Substitutions in a nanobody against a Jesfedecavirus tail assembly chaperone

The target is a tail assembly chaperone from Jesfedecavirus, or possibly one domain of it: MKLSDIALKTKEVEFSFPLFENFKVKLTYISKPEEAKLRQEAMVVKVDEKADLPYQEFDQDKFSELLASKVVTGWSGLTYEILSNLMVIDDSGIEDMSEEVPYSPENAVTLIKYSKHFDAWVGANLIKIGGFRTKREKSPVQES

The starting binder was a 112-residue nanobody: EVQLVESGGGLVQAGGSLRLSCVASGITLGDDMLAWYRQPPGNERDWVATILNSVVGYADSVKGRFTVSRDNAKNTLYLQMNSLEPEDTATYYCWDVSSNIWGQGTLVTVSS

The two are predicted to dock like this:
Amino acid sequence: MKLSDIALKTKEVEFSFPLFENFKVKLTYISKPEEAKLRQEAMVVKVDEKADLPYQEFDQDKFSELLASKVVTGWSGLTYEILSNLMVIDDSGIEDMSEEVPYSPENAVTLIKYSKHFDAWVGANLIKIGGFRTKREKSPVQES
Amino acid sequence: EVQLVESGGGLVQAGGSLRLSCVASGITLGDDMLAWYRQPPGNERDWVATILNSVVGYADSVKGRFTVSRDNAKNTLYLQMNSLEPEDTATYYCWDVSSNIWGQGTLVTVSS
């Protein structure tokens, strides 16, 4: 048995968002190798003006967007009413606040960026999914 | 330093009541999204209640029996627990969701 044959690269778990029980969010743990691929994707090429040679610099904003789109992998039950409690929105064009906001990777990135409540909640629960087996009986979020 | 400290847990007979407090220091709870969770012995941590501004929500298992509230002047989150059942036995944690800060927990034991 090779550990590489049974090591999970990803694991998706669905959570109910607290306060809004019908808002279900799919959160996906990604392994260290998979995260490293995202970090490499966030490297940008620049040129050293004195040496006229290329070098790479890490783009934190790009990494954060890539990561958000890979760790928030689905949702249902997000209404505009719920959204208005999680971030500031312009609802002037929204006639029915009970309509659902569809999941998309772009919308997930936006929700992470504009809602500190959602961002913090996502981070805490990703730690729980990726927690150690010996700490499985303890809450990994409590020690964060 | 920043911390949340729960208190008010203890041993109570079924049908009894307890009031839990979660006092914040080093941060202001303010308009943060605040929650109570509980971890029954040997089980996963379960959501109990959340408050965000004037909106409150409860797990089905505690609706009508538990009431969450906050007193911003005292920088304190409360959980009033009435009609306690043995199934409510757990360590109760407060969580400032907006700041991602947890308390250390307070044990509630409900005897039949």

The site combined a target loop, F17 to E21, with helical residues including N85, K116, H117, W121 and A124. In the starting design, binder residues M33, W47, T50, L52 and V55 gathered around the loop, while CDR3 lay against the helical part. Numbering is sequential along each chain rather than following an antibody scheme. All structures and outcomes here were computed, not measured, and real binding may differ.

Each variant was built on the current lead, the best design up to that point, and compared with it.

1. M33Y+S98D changed two binder positions. M33 in CDR1 had rested on the target's F17, P18 and H117, and S98 in CDR3 had touched K116 and hydrogen-bonded to H117. The variant was a poorer predicted binder and was dropped. It had no reliable pose. A rigid tyrosine may fit badly where methionine could bend, or aspartate may be costly to bury, but the two effects could not be separated.

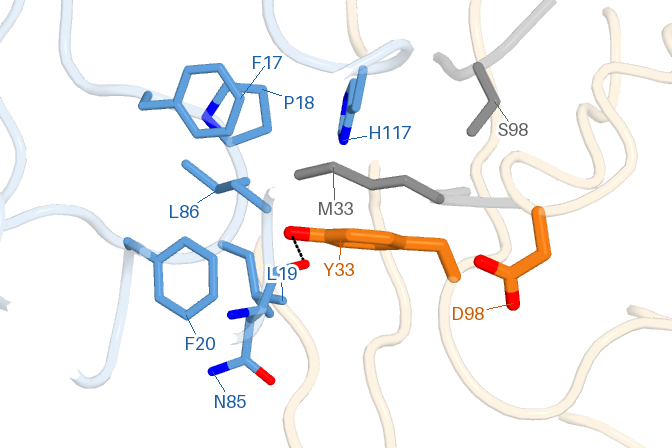
M33Y+S98D near target residues F17, P18, L19 and H117, with old side chains in gray, new ones in orange and target residues in blue. Each close-up shows one of several predicted models, with close polar atoms joined by dashes; the text follows the consensus of the predictions, so the two can differ.

2. N100K put a positive charge in CDR3, where asparagine had only grazed the target's A120 and A124. This was predicted to be damaging, so the starting design remained the lead. The binder could not be placed with confidence. Two alanines offer lysine no charge partner, which may be part of the reason.

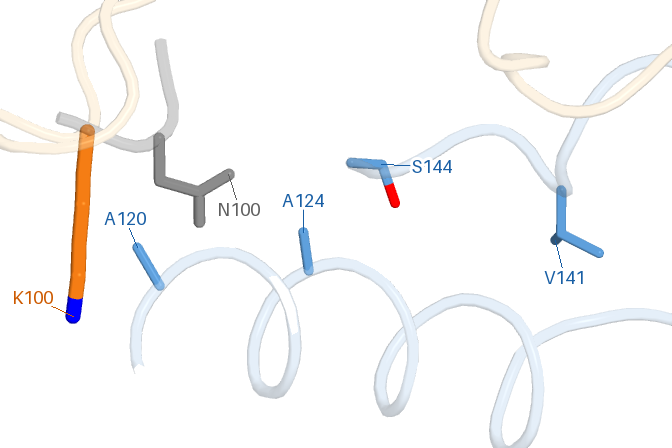
N100K beside target residues A120 and A124.

3. T50S removed a methyl group from a CDR2 residue that had lain against the target's P18 and L19. The result was a better predicted binder, and it became the current lead. Serine touched only L19, and the pose shifted. A smaller side chain probably let the binder settle more comfortably around the target loop.

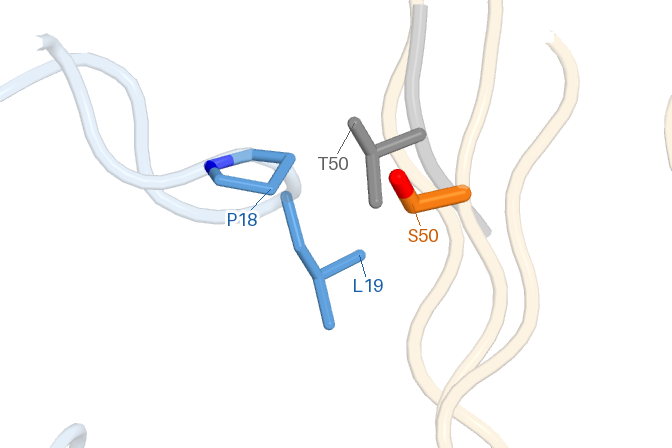
T50S with target residues P18 and L19.

4. S98L placed a hydrocarbon side chain where serine had contacted the target's K116 and, in the starting design, hydrogen-bonded to H117. The substitution was predicted to be advantageous and was kept alongside T50S. Leucine lay against K116, the pose moved, and the hydrogen bond disappeared, as did salt bridges from binder D31 and D32 to K116. Lysine has a long nonpolar stem, and covering it may have been worth more than those exposed polar interactions.

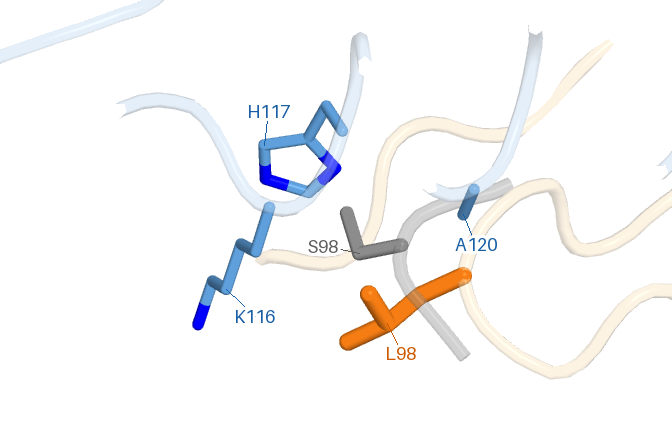
S98L with target residues K116, H117 and A120.

5. S50T restored threonine where the lead's serine touched the target's L19. The reversal gave a poorer predicted binder, and serine stayed. Threonine still reached L19, but binder M33 and W47 both lost contact with it, while M33 gained P18 and L98 gained H117. The extra methyl group seemed to hinder its neighbors from closing around L19.

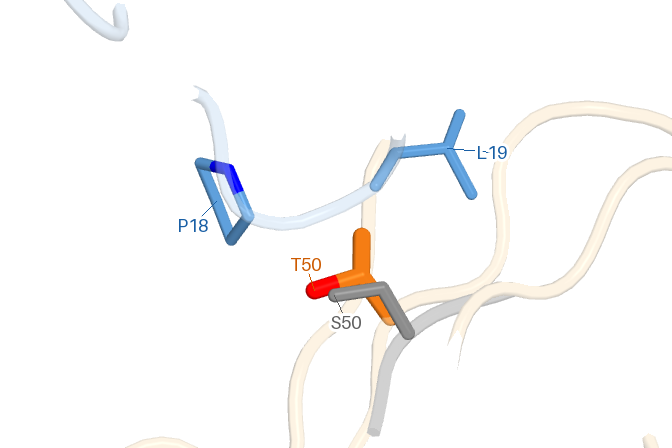
S50T next to target residues P18 and L19.

6. S50K tried a long, charged side chain at the same spot against the target's L19. It was predicted to be severely damaging and was discarded. Lysine touched L19 in a shifted pose, where binder M33 lost F17 and H117 and W47 lost P18. New contacts, from M33 to P18, L52 to F20 and N53 to the backbone of N85, did not compensate. The space probably could not hold so large a residue.

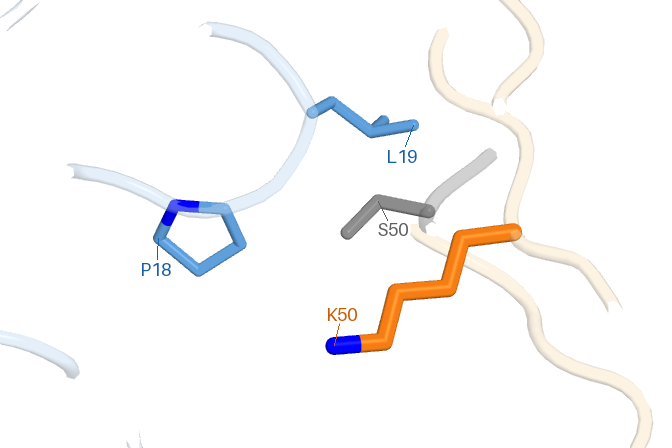
S50K with target residues P18 and L19.

7. L52E introduced an acid in CDR2, where leucine had bridged the target's L19 and H117. This variant was a much poorer predicted binder, leaving the lead unchanged. No dependable pose emerged. Glutamate likely gave up nonpolar packing while forcing a charge, which prefers water, against L19.

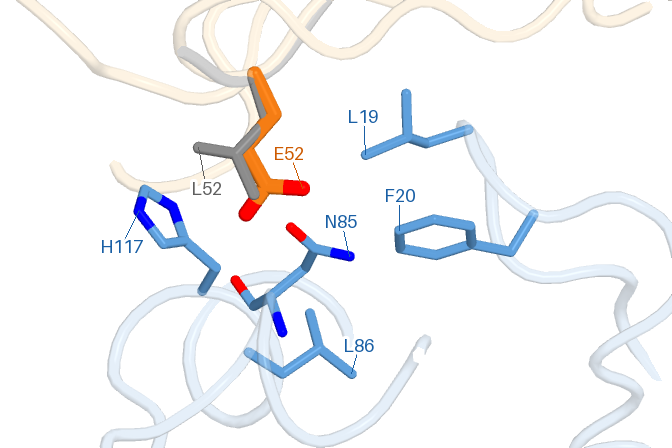
L52E overlaid on the earlier design's pose, with target residues L19, N85, L86 and H117.

8. L34T+Y58R altered two residues with little direct part in the interface. L34 in CDR1 had no consistent target contact, and Y58 in CDR2 only brushed the target's E21. Together they were predicted to be advantageous, and both joined the lead. T34 still made no steady contact, and R58 only skimmed E21. The pose shifted, however: binder D32 regained its salt bridge with K116 and leaned on H117, while M33 traded L19 for P18. The benefit may have come from repositioned CDR1 residues or from a positive charge near E21, and neither substitution could be credited alone.

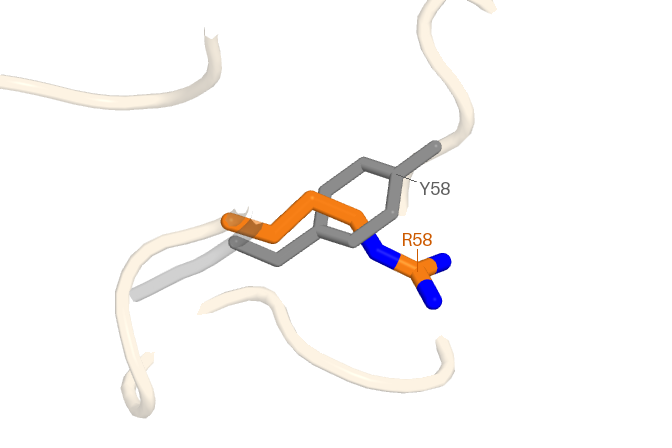
Y58R, with no target residue close enough to be drawn.

9. L52V+N100M shortened the leucine lying on the target's L19 and H117 and replaced an asparagine at the fringe of A124 and I127. The pair was predicted to be highly damaging and was not retained. The pose became uncertain. Valine may have been too short to span L19 and H117, although methionine could also have contributed.

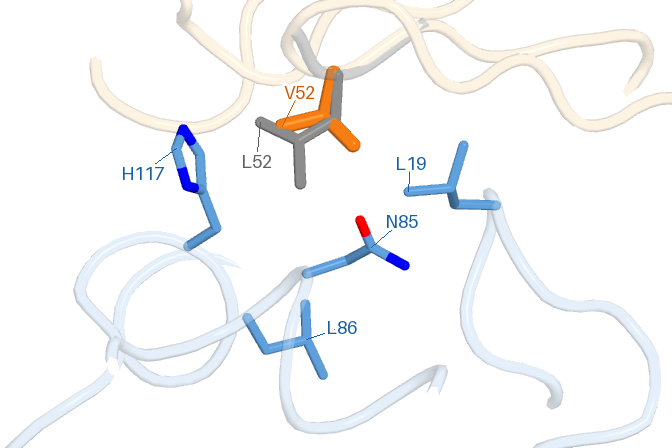
L52V overlaid on the earlier design's pose, near target residues L19, N85, L86 and H117.

10. W95V+L98Q changed two nonpolar CDR3 residues. W95 had rested on the target's W121 and A124, and L98 on K116 and H117. A far poorer predicted binder resulted, and the lead stood. The nanobody adopted a different pose, with V95 making no stable contact and Q98 hydrogen-bonding to the backbone of the target's S84. Losing both nonpolar contacts plausibly loosened CDR3 from the helical surface, though this variant could not show which mattered more.

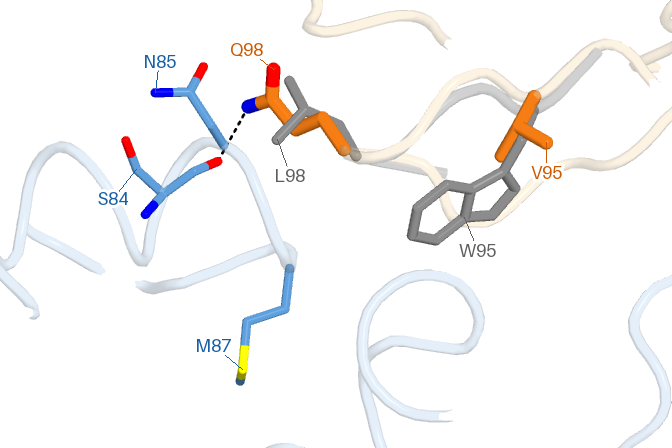
W95V+L98Q with the old binder laid onto the new pose, near target residues S84, N85 and M87.

11. D32N removed the charge from a CDR1 residue that had formed a salt bridge with the target's K116 and pressed against H117. It was predicted to be tolerated, with about the same outcome as the lead, which kept its aspartate. Asparagine lost the salt bridge and only grazed H117, while binder V97 picked up A120. The salt bridge apparently added little, or the new contact offset its loss.

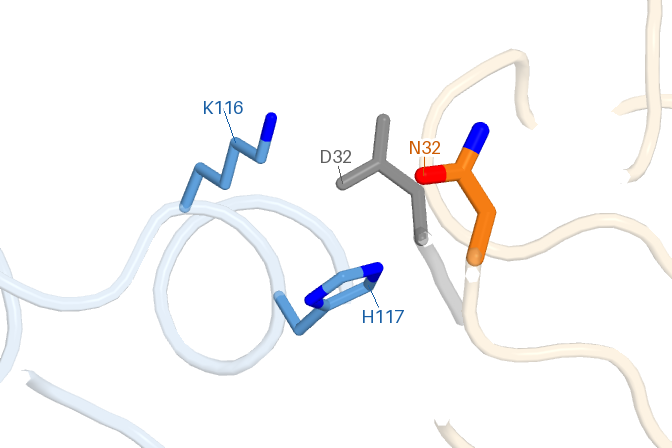
D32N with target residues K116 and H117.

12. L52I exchanged the leucine on the target's L19 and H117 for its isomer. Predicted binding was much poorer, so leucine remained. Isoleucine touched the same two residues and binder V97 gained A120, so the contacts did not explain the drop. Isoleucine branches closer to the backbone, as valine does, and that shape may suit this position badly.

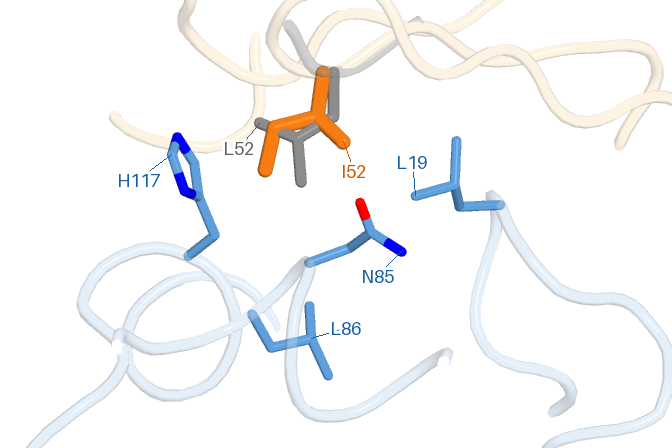
L52I among target residues L19, N85, L86 and H117.

13. D32N+G57P again replaced the aspartate paired with the target's K116, and added proline at a CDR2 glycine that had only just reached L19. This combination was predicted to be very damaging and was set aside. It yielded no trustworthy pose. Since D32N alone had been tolerated, proline was the likelier cause, perhaps because its ring restricts the backbone and removes a hydrogen-bond donor.

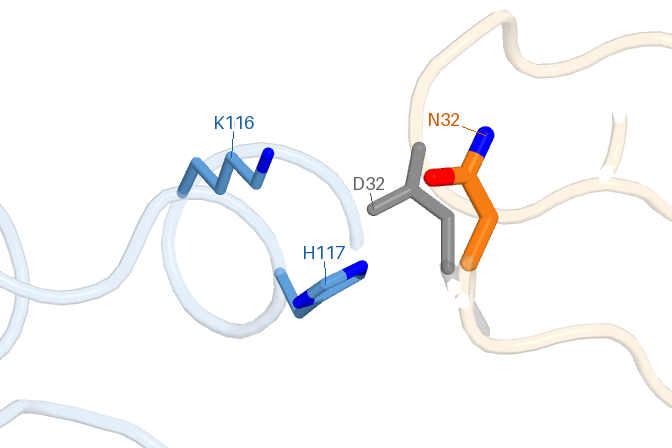
D32N overlaid on the earlier design's pose, beside target residues K116 and H117.

14. S50L replaced a serine that, in the current lead, touched the target's L19 and hydrogen-bonded to the backbone of P18. The variant was a much poorer predicted binder and was rejected. Its placement on the target was unresolved. Leucine could not make that side-chain hydrogen bond and probably crowded the loop. With threonine and lysine also faring worse than serine, size looked like the common problem.

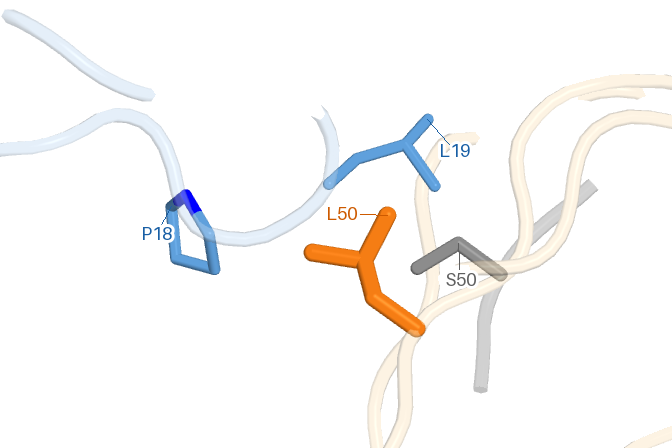
S50L beside target residues P18 and L19.

15. W95V, this time alone, shrank the CDR3 tryptophan that had covered the target's W121 and A124. The substitution was predicted to be strongly damaging, and tryptophan was retained. Valine made no lasting target contact, and binder V97 lost W121 too. The broad ring seemed both to supply packing and to hold its neighbor in place, and its removal could by itself account for a large drop like that of variant 10.

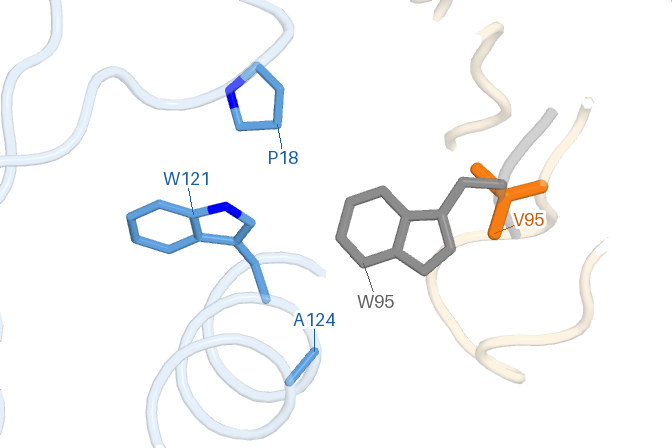
W95V with target residues P18, W121 and A124.

The best design was variant 8, carrying L34T+T50S+Y58R+S98L. It was a far better predicted binder than the start, with a confidently modelled interface.

Its sequence was: EVQLVESGGGLVQAGGSLRLSCVASGITLGDDMTAWYRQPPGNERDWVASILNSVVGRADSVKGRFTVSRDNAKNTLYLQMNSLEPEDTATYYCWDVLSNIWGQGTLVTVSS

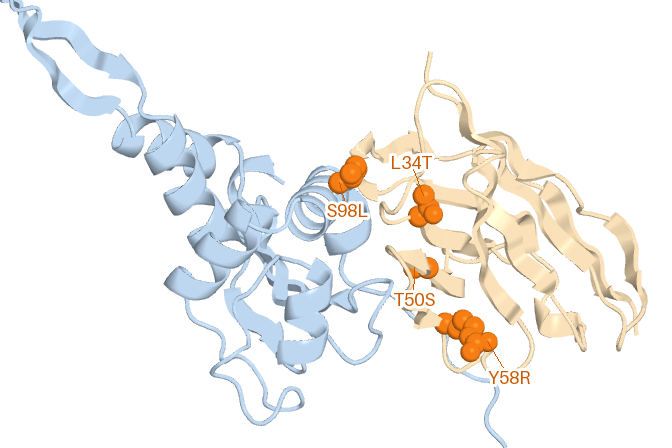
The final complex, with the target in pale blue, the binder in pale orange and side chains that differ from the start as orange spheres.

For this target, the predictions favor a close, mostly nonpolar fit on two patches. At the target's P18 and L19, they favor a small serine at binder position 50, able to hydrogen-bond to the backbone, and leucine specifically at 52, reaching across to H117. Binder M33, W47 and V55 completed this patch, though none was tested alone. On the helical patch, they favor a large tryptophan at 95 against the target's W121 and A124, supported by V97, and a nonpolar leucine at 98 against K116 and H117.

The charge at binder position 32 appeared dispensable, while T34 and R58 were supported only as a pair. The predictions argue against anything larger than serine at 50, glutamate or isoleucine at 52, shrinking W95 to valine, lysine at 100 and, less directly, proline at 57.